Tuning a minibinder against a bacterial sugar-phosphate isomerase

The binder covers a patch made of one helix, a neighbouring strand and nearby loops on a bacterial sugar-phosphate isomerase of the RpiB/LacA/LacB family. The patch offers small hydrophobic side chains, acidic groups and backbone available for hydrogen bonding. Every structure and binding outcome described here is a computational prediction, not a measurement.

Target sequence: MAAHAKIYLASDHAGVELRKAVAAHIVAQGLQVVDLGPDDGSSVDYPDYGEKLAMALSDDADARGVAICGSGIGISIAVNRFPWARAALVTSAEAARLSREHNNANVIALGERLISQETALACIDAFLATDFEGGRHARRVDKLTKLSP

Starting minibinder, 93 residues: EKGSLELYPKGKYKGDVIEYKSVDELIEDIEKVKESPDYEVDEKTFEKIKKLKGRKDISAEATKVDKDTYMIVLINKKTGERIIFAAKIIKKR

Backbone model:
Amino acid sequence: MAAHAKIYLASDHAGVELRKAVAAHIVAQGLQVVDLGPDDGSSVDYPDYGEKLAMALSDDADARGVAICGSGIGISIAVNRFPWARAALVTSAEAARLSREHNNANVIALGERLISQETALACIDAFLATDFEGGRHARRVDKLTKLSP
Amino acid sequence: EKGSLELYPKGKYKGDVIEYKSVDELIEDIEKVKESPDYEVDEKTFEKIKKLKGRKDISAEATKVDKDTYMIVLINKKTGERIIFAAKIIKKR
């Protein structure tokens, strides 16, 4: 398990059930989470919660995030508007692992309507357990970080 | 069937969730459980919770998730943030 102390979770209302299951899963492993909401079933806008997640990560390179919406797509786009965030939308544990190994993803994005809960939890395990490989991948990640209009 | 926190309730049940108006009430219930010879409490986790004693802006929820384990939610009433972790309270025979 990678040695990072802070795991942040956020979703829109379409991802609330999966977000709660992810929280319980991580906590069952003896880890702590910070759940950014939303707390009730009221309709919310995924860009607001993508922003909340990105801002929670802004000062801590070791922090990790989990972003959930119906497909995972919209919230991943929102999080990726922030230069310190690297959100990977994944549908398999292999993709989650590769996002860490090759891309130094600090956020994983999941779609409650696209993958089973079992698959989502496997993605979480791979994401939290896998270290960035560095090497030639570090140069490419640095280029990504330096992109600007 | 009732777990350890159910034996000493400062909290209110709402379904399977035990709600506490303040973190101090949760601390009081856990201290009562610790005093019982029938239970063993995760001291590292309890010491973390005790550091928040006196915080009126923090409420709590506890939900039993298996035979020995509660999911604890600490809720900052001002920001809405929730800190979630497991606490073990083990019934001795």

The starting binder meets this surface mainly through its sixth strand. Binder R82 and I84 form backbone hydrogen bonds with target D35 and V33, respectively, as adjacent strands do in a sheet. R82 also makes a salt bridge with target D39, while I84 rests against target V27 and V33. Binder E81 contacts target L36, binder I83 contacts target Q32, and M71, on the binder's fifth strand, lies against target A24. This design is the first running best.

The first mutant, A86G, leaves predicted binding essentially unchanged and is not kept. Binder A86, on the sixth strand, only grazes target V27, and glycine does the same, so the alanine methyl group appears to contribute little.

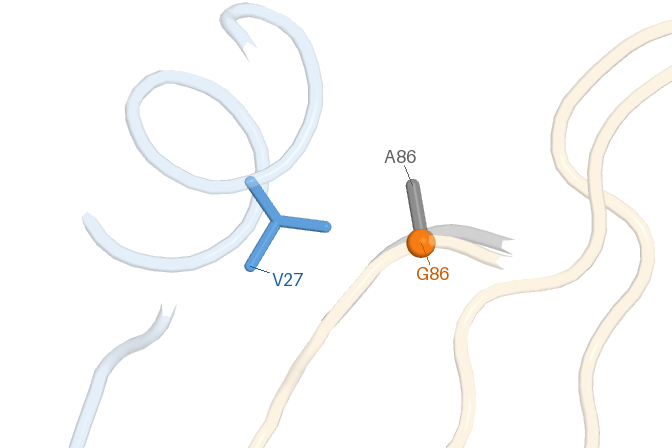
A86G beside target V27, with the old side chain in gray, the new one in orange and target residues in blue. Only one of the repeated predictions is pictured each time, with dashes for its possible hydrogen bonds; the description keeps to bonds found in a majority of the models.

V23L is predicted to weaken binding greatly. Binder V23 sits in the first helix without a lasting target contact, and the leucine mutant cannot be placed reliably on the target. The contacts do not explain this, though the larger side chain may disturb the binder's own packing.

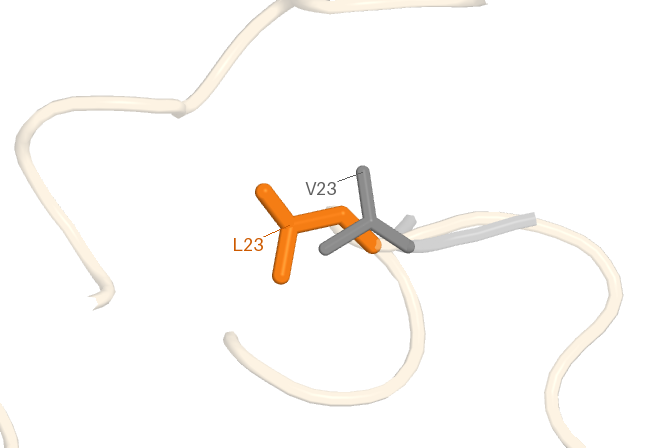
V23L, with no target residue near enough to be drawn.

With R82K, predicted binding is improved, and this mutant becomes the running best. Lysine keeps both the backbone hydrogen bond to target D35 and the salt bridge to target D39. Either positive side chain suits these acidic neighbours, and the contacts do not reveal why lysine does better.

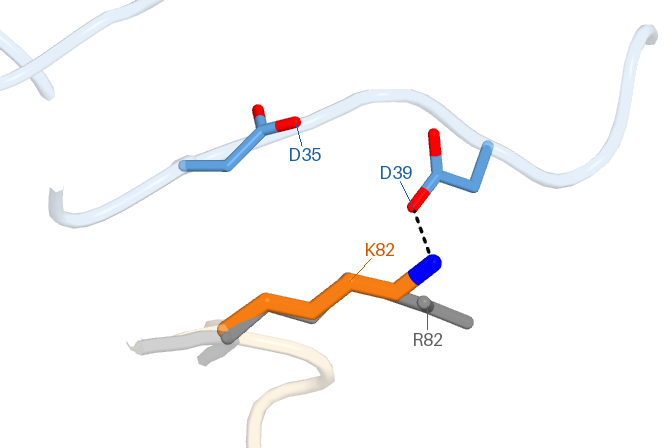
R82K with target D35 and D39.

K82R/I84S underperforms by a wide margin in silico. Both binder positions previously paired with the target strand, but now no dependable complex emerges. Because K82R simply restores the starting residue, suspicion falls on serine, which is small and polar where isoleucine offered a hydrophobic surface to target V27 and V33.

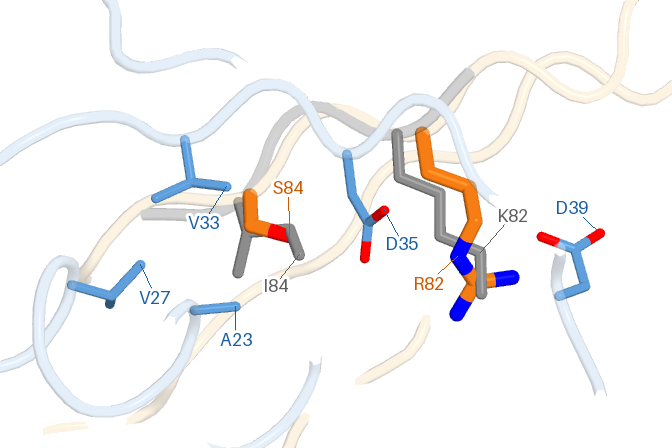
K82R/I84S with target A23, V27, V33, D35 and D39.

For K82R/I84V, predicted binding is sharply reduced, and the binder's placement is again uncertain. This is the starting design with just one carbon removed at position 84. Valine is still hydrophobic, which suggests that reaching target V27 and V33 also depends on side-chain length.

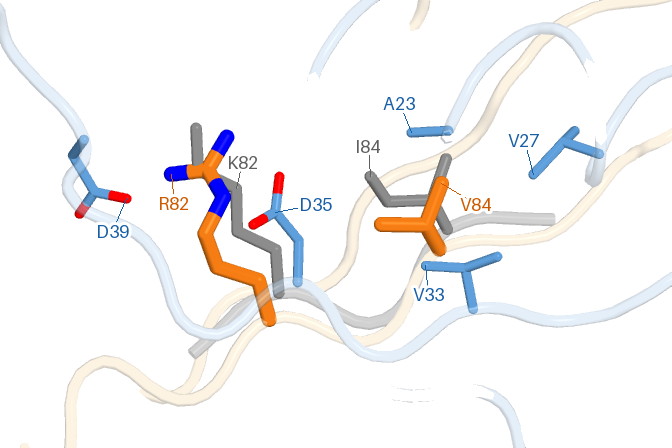
K82R/I84V with target A23, V27, V33, D35 and D39.

G80Y/K82V is predicted to weaken binding severely. Binder G80 had brushed target D35 and K82 had engaged target D35 and D39, but the mutant has no convincing bound arrangement. Tyrosine may not tolerate a backbone shape open to glycine, and valine cannot form a salt bridge. Either swap, or both, could be responsible.

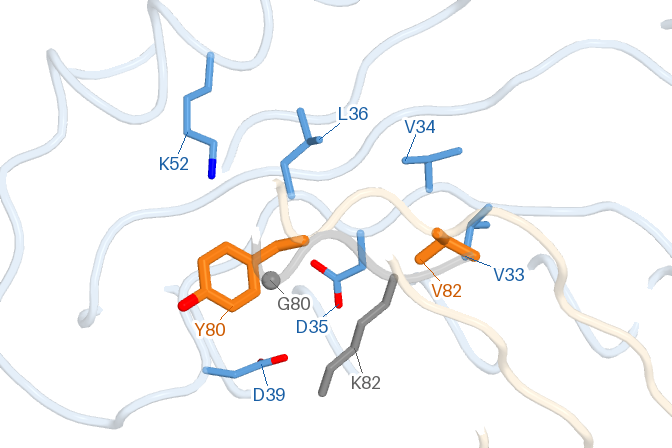
G80Y/K82V laid onto the earlier design's pose, with target V33, V34, D35, L36, D39 and K52.

F85A falls far short of the running best in silico. Binder F85 lies against target Q32 in the running best, whereas the alanine mutant finds no well-defined position. The aromatic ring may support that contact, the structure around the binder's sixth strand, or both.

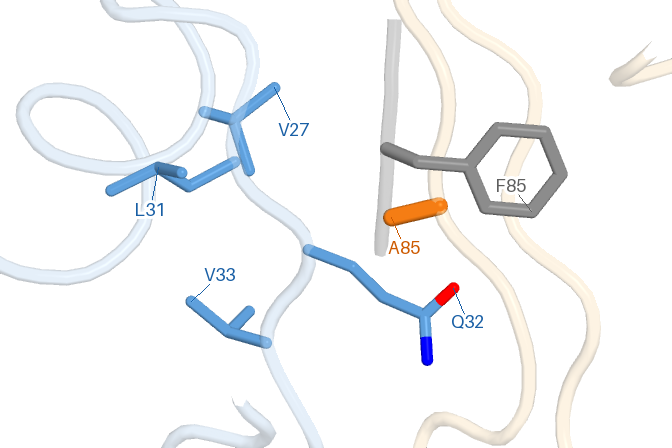
F85A laid onto the earlier design's pose, with target V27, L31, Q32 and V33.

With I84V alone, predicted binding is greatly reduced. The packing against target V27 and V33 and the backbone bond to V33 give way to an unreliable model of the complex. Since binder K82 is retained, shortening residue 84 is enough to cause the loss, probably by loosening a close hydrophobic fit.

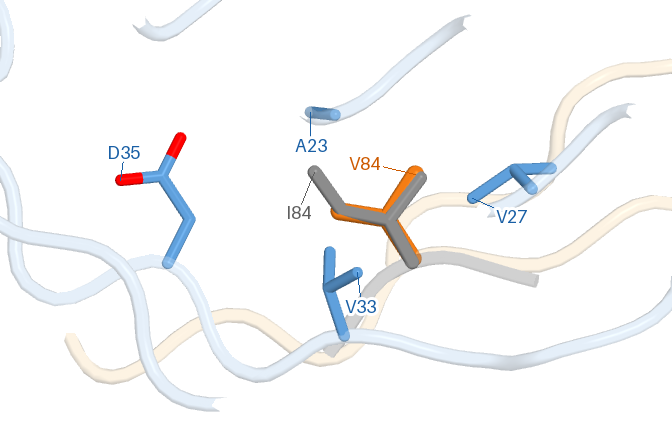
I84V with target A23, V27, V33 and D35.

I83H leaves predicted binding about the same. Binder I83 contacts target Q32, while histidine leans on target V34 instead. One contact seems to compensate for the other, suggesting some freedom at this position. The running best keeps isoleucine.

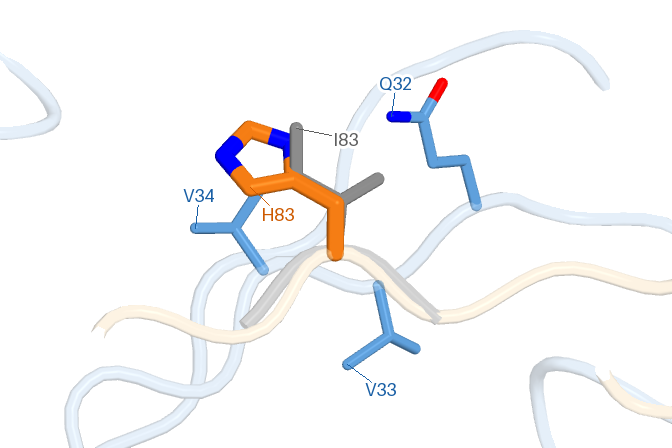
I83H with target Q32, V33 and V34.

I83E/I84V underperforms heavily in silico. The two isoleucines had covered target Q32, V27 and V33, and their replacements yield no trustworthy interface. I84V already causes a large loss alone, so this mutant says little about glutamate at binder position 83.

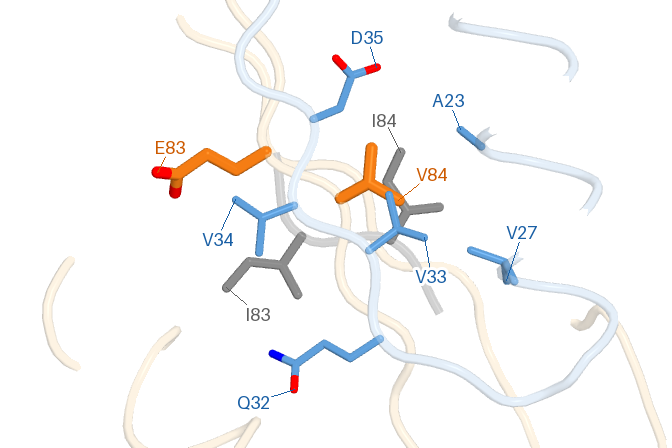
I83E/I84V with target A23, V27, Q32, V33, V34 and D35.

I84S by itself is predicted to weaken binding drastically, leaving the binder without a clear position on the target. Serine could in principle make the same backbone bond to target V33, so the likely deficit is side-chain packing against target V27 and V33. Both smaller replacements, polar and hydrophobic, now point to the importance of isoleucine's bulk and shape.

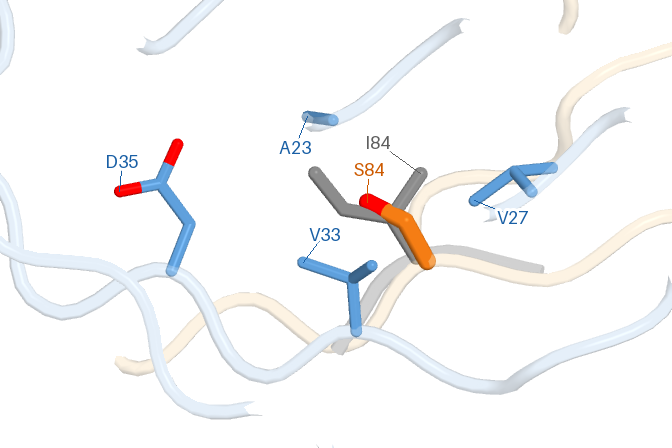
I84S with target A23, V27, V33 and D35.

E81I is predicted to strengthen binding, and it joins R82K in the running best. Binder residue 81 contacts target L36 before and after the swap, but isoleucine is plausibly a better partner for leucine than a charged glutamate is. The salt bridge from binder K82 to target D39 disappears, so a design can advance without it.

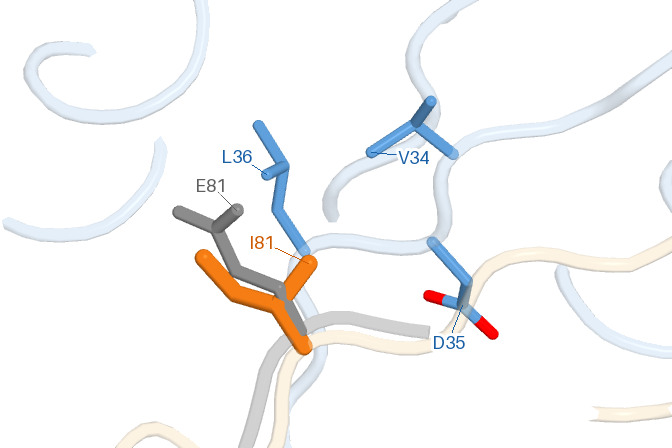
E81I with target V34, D35 and L36.

V65L/V73A outperforms the running best in silico, and both swaps are carried forward. On the binder's fourth strand, V65 had no persistent target contact, whereas the longer L65 reaches target A28. Binder residue 73, on the fifth strand, makes no regular contact as either valine or alanine. Binder M71 also regains its contact with target A24 and adds one with target V27. Fuller hydrophobic coverage of the target helix probably explains the gain, but neither swap is tested alone, so the credit stays with the pair.

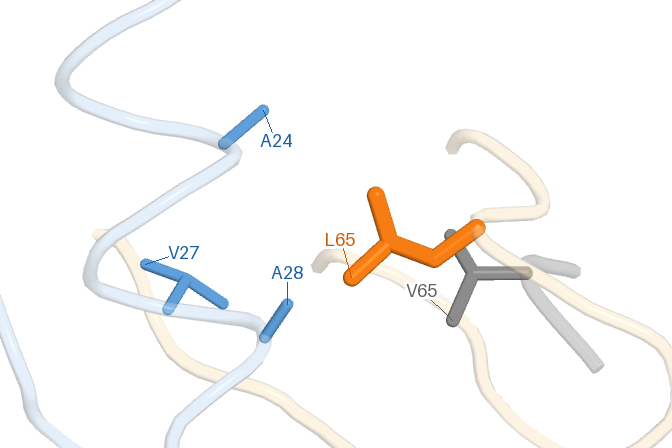
The V65L swap with target A24, V27 and A28.

With K82P/F85I, predicted binding is steeply reduced. Binder K82 had bonded to the backbone of target D35 and F85 had touched target Q32, but the mutant cannot be positioned with any certainty. Proline lacks a backbone amide hydrogen and tends to disrupt strands, while isoleucine removes the aromatic ring. Their separate effects are unknown.

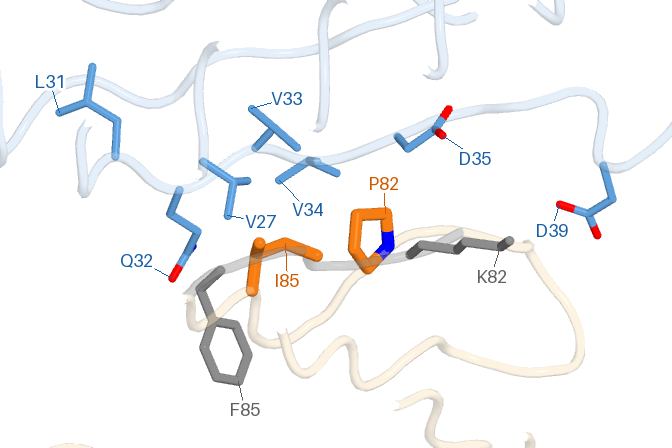
K82P/F85I laid onto the earlier design's pose, with target V27, L31, Q32, V33, V34, D35 and D39.

I81A underperforms in silico and is not kept. Where binder I81 sat against target L36, alanine only skims target D35 and L36. The salt bridge between binder K82 and target D39 returns without making up the difference. Together with E81I, this suggests that position 81 benefits from hydrophobic bulk, beyond the mere absence of a negative charge.

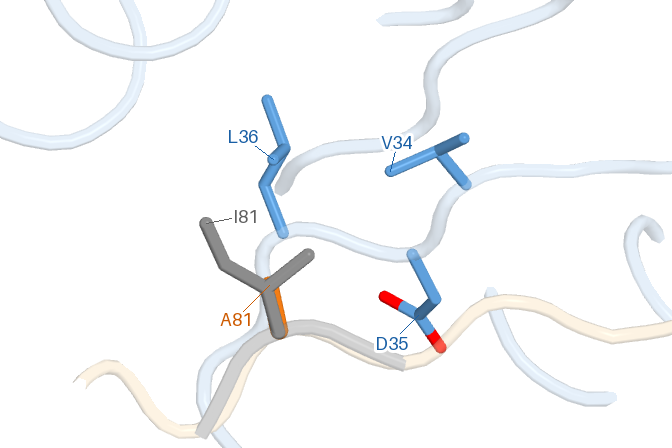
I81A with target V34, D35 and L36.

K82Y is predicted to weaken binding substantially, so lysine stays. Tyrosine preserves the backbone bond to target D35 and lies against target D39, so lost contacts do not explain the large drop. Perhaps a flexible, positive side chain suits these aspartates better than a bulky neutral ring, even without a steady salt bridge.

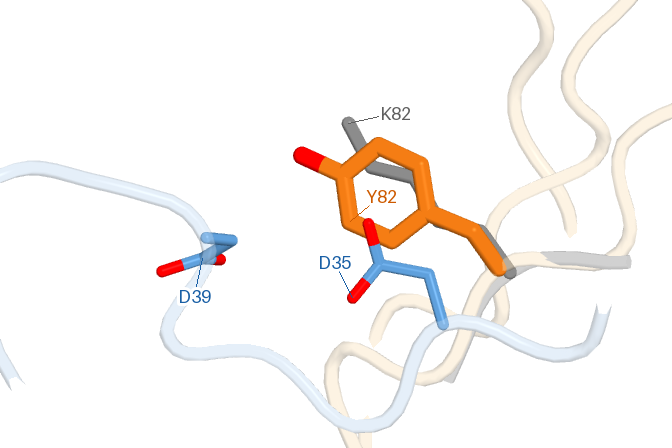
K82Y with target D35 and D39.

The best design overall is V65L/V73A/E81I/R82K. It far outperforms the starting binder in silico, and its interface is predicted with confidence.

Final sequence: EKGSLELYPKGKYKGDVIEYKSVDELIEDIEKVKESPDYEVDEKTFEKIKKLKGRKDISAEATKLDKDTYMIALINKKTGIKIIFAAKIIKKR

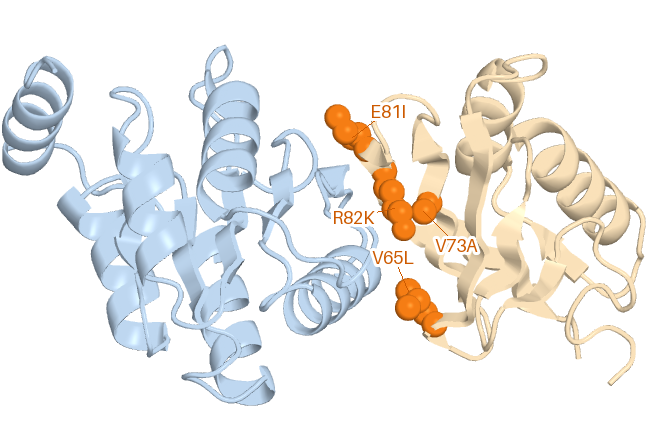
The whole final complex, with the target in pale blue, the binder in pale orange and the side chains that differ from the start as orange spheres.

For this target, the predictions favor a binder strand that pairs with the backbone of target V33 and D35 through positions 84 and 82, with hydrophobic side chains around it. Binder position 84 does best as isoleucine against target V27 and V33, and position 81 as a sizeable hydrophobic residue against target L36. Lysine is the best residue tried at 82, near the target's aspartates. Phenylalanine is favored at 85, beside target Q32, while 83 accepts isoleucine or histidine. Binder L65 and M71, in a design that also carries A73, cover A24, V27 and A28 on the target helix.

The predictions argue against shrinking binder residues 81, 84 or 85, placing tyrosine at 82, or putting leucine at binder position 23, even though it lies outside the interface. Valine or proline at 82 and tyrosine at 80 also warrant caution, although each appears only alongside another swap.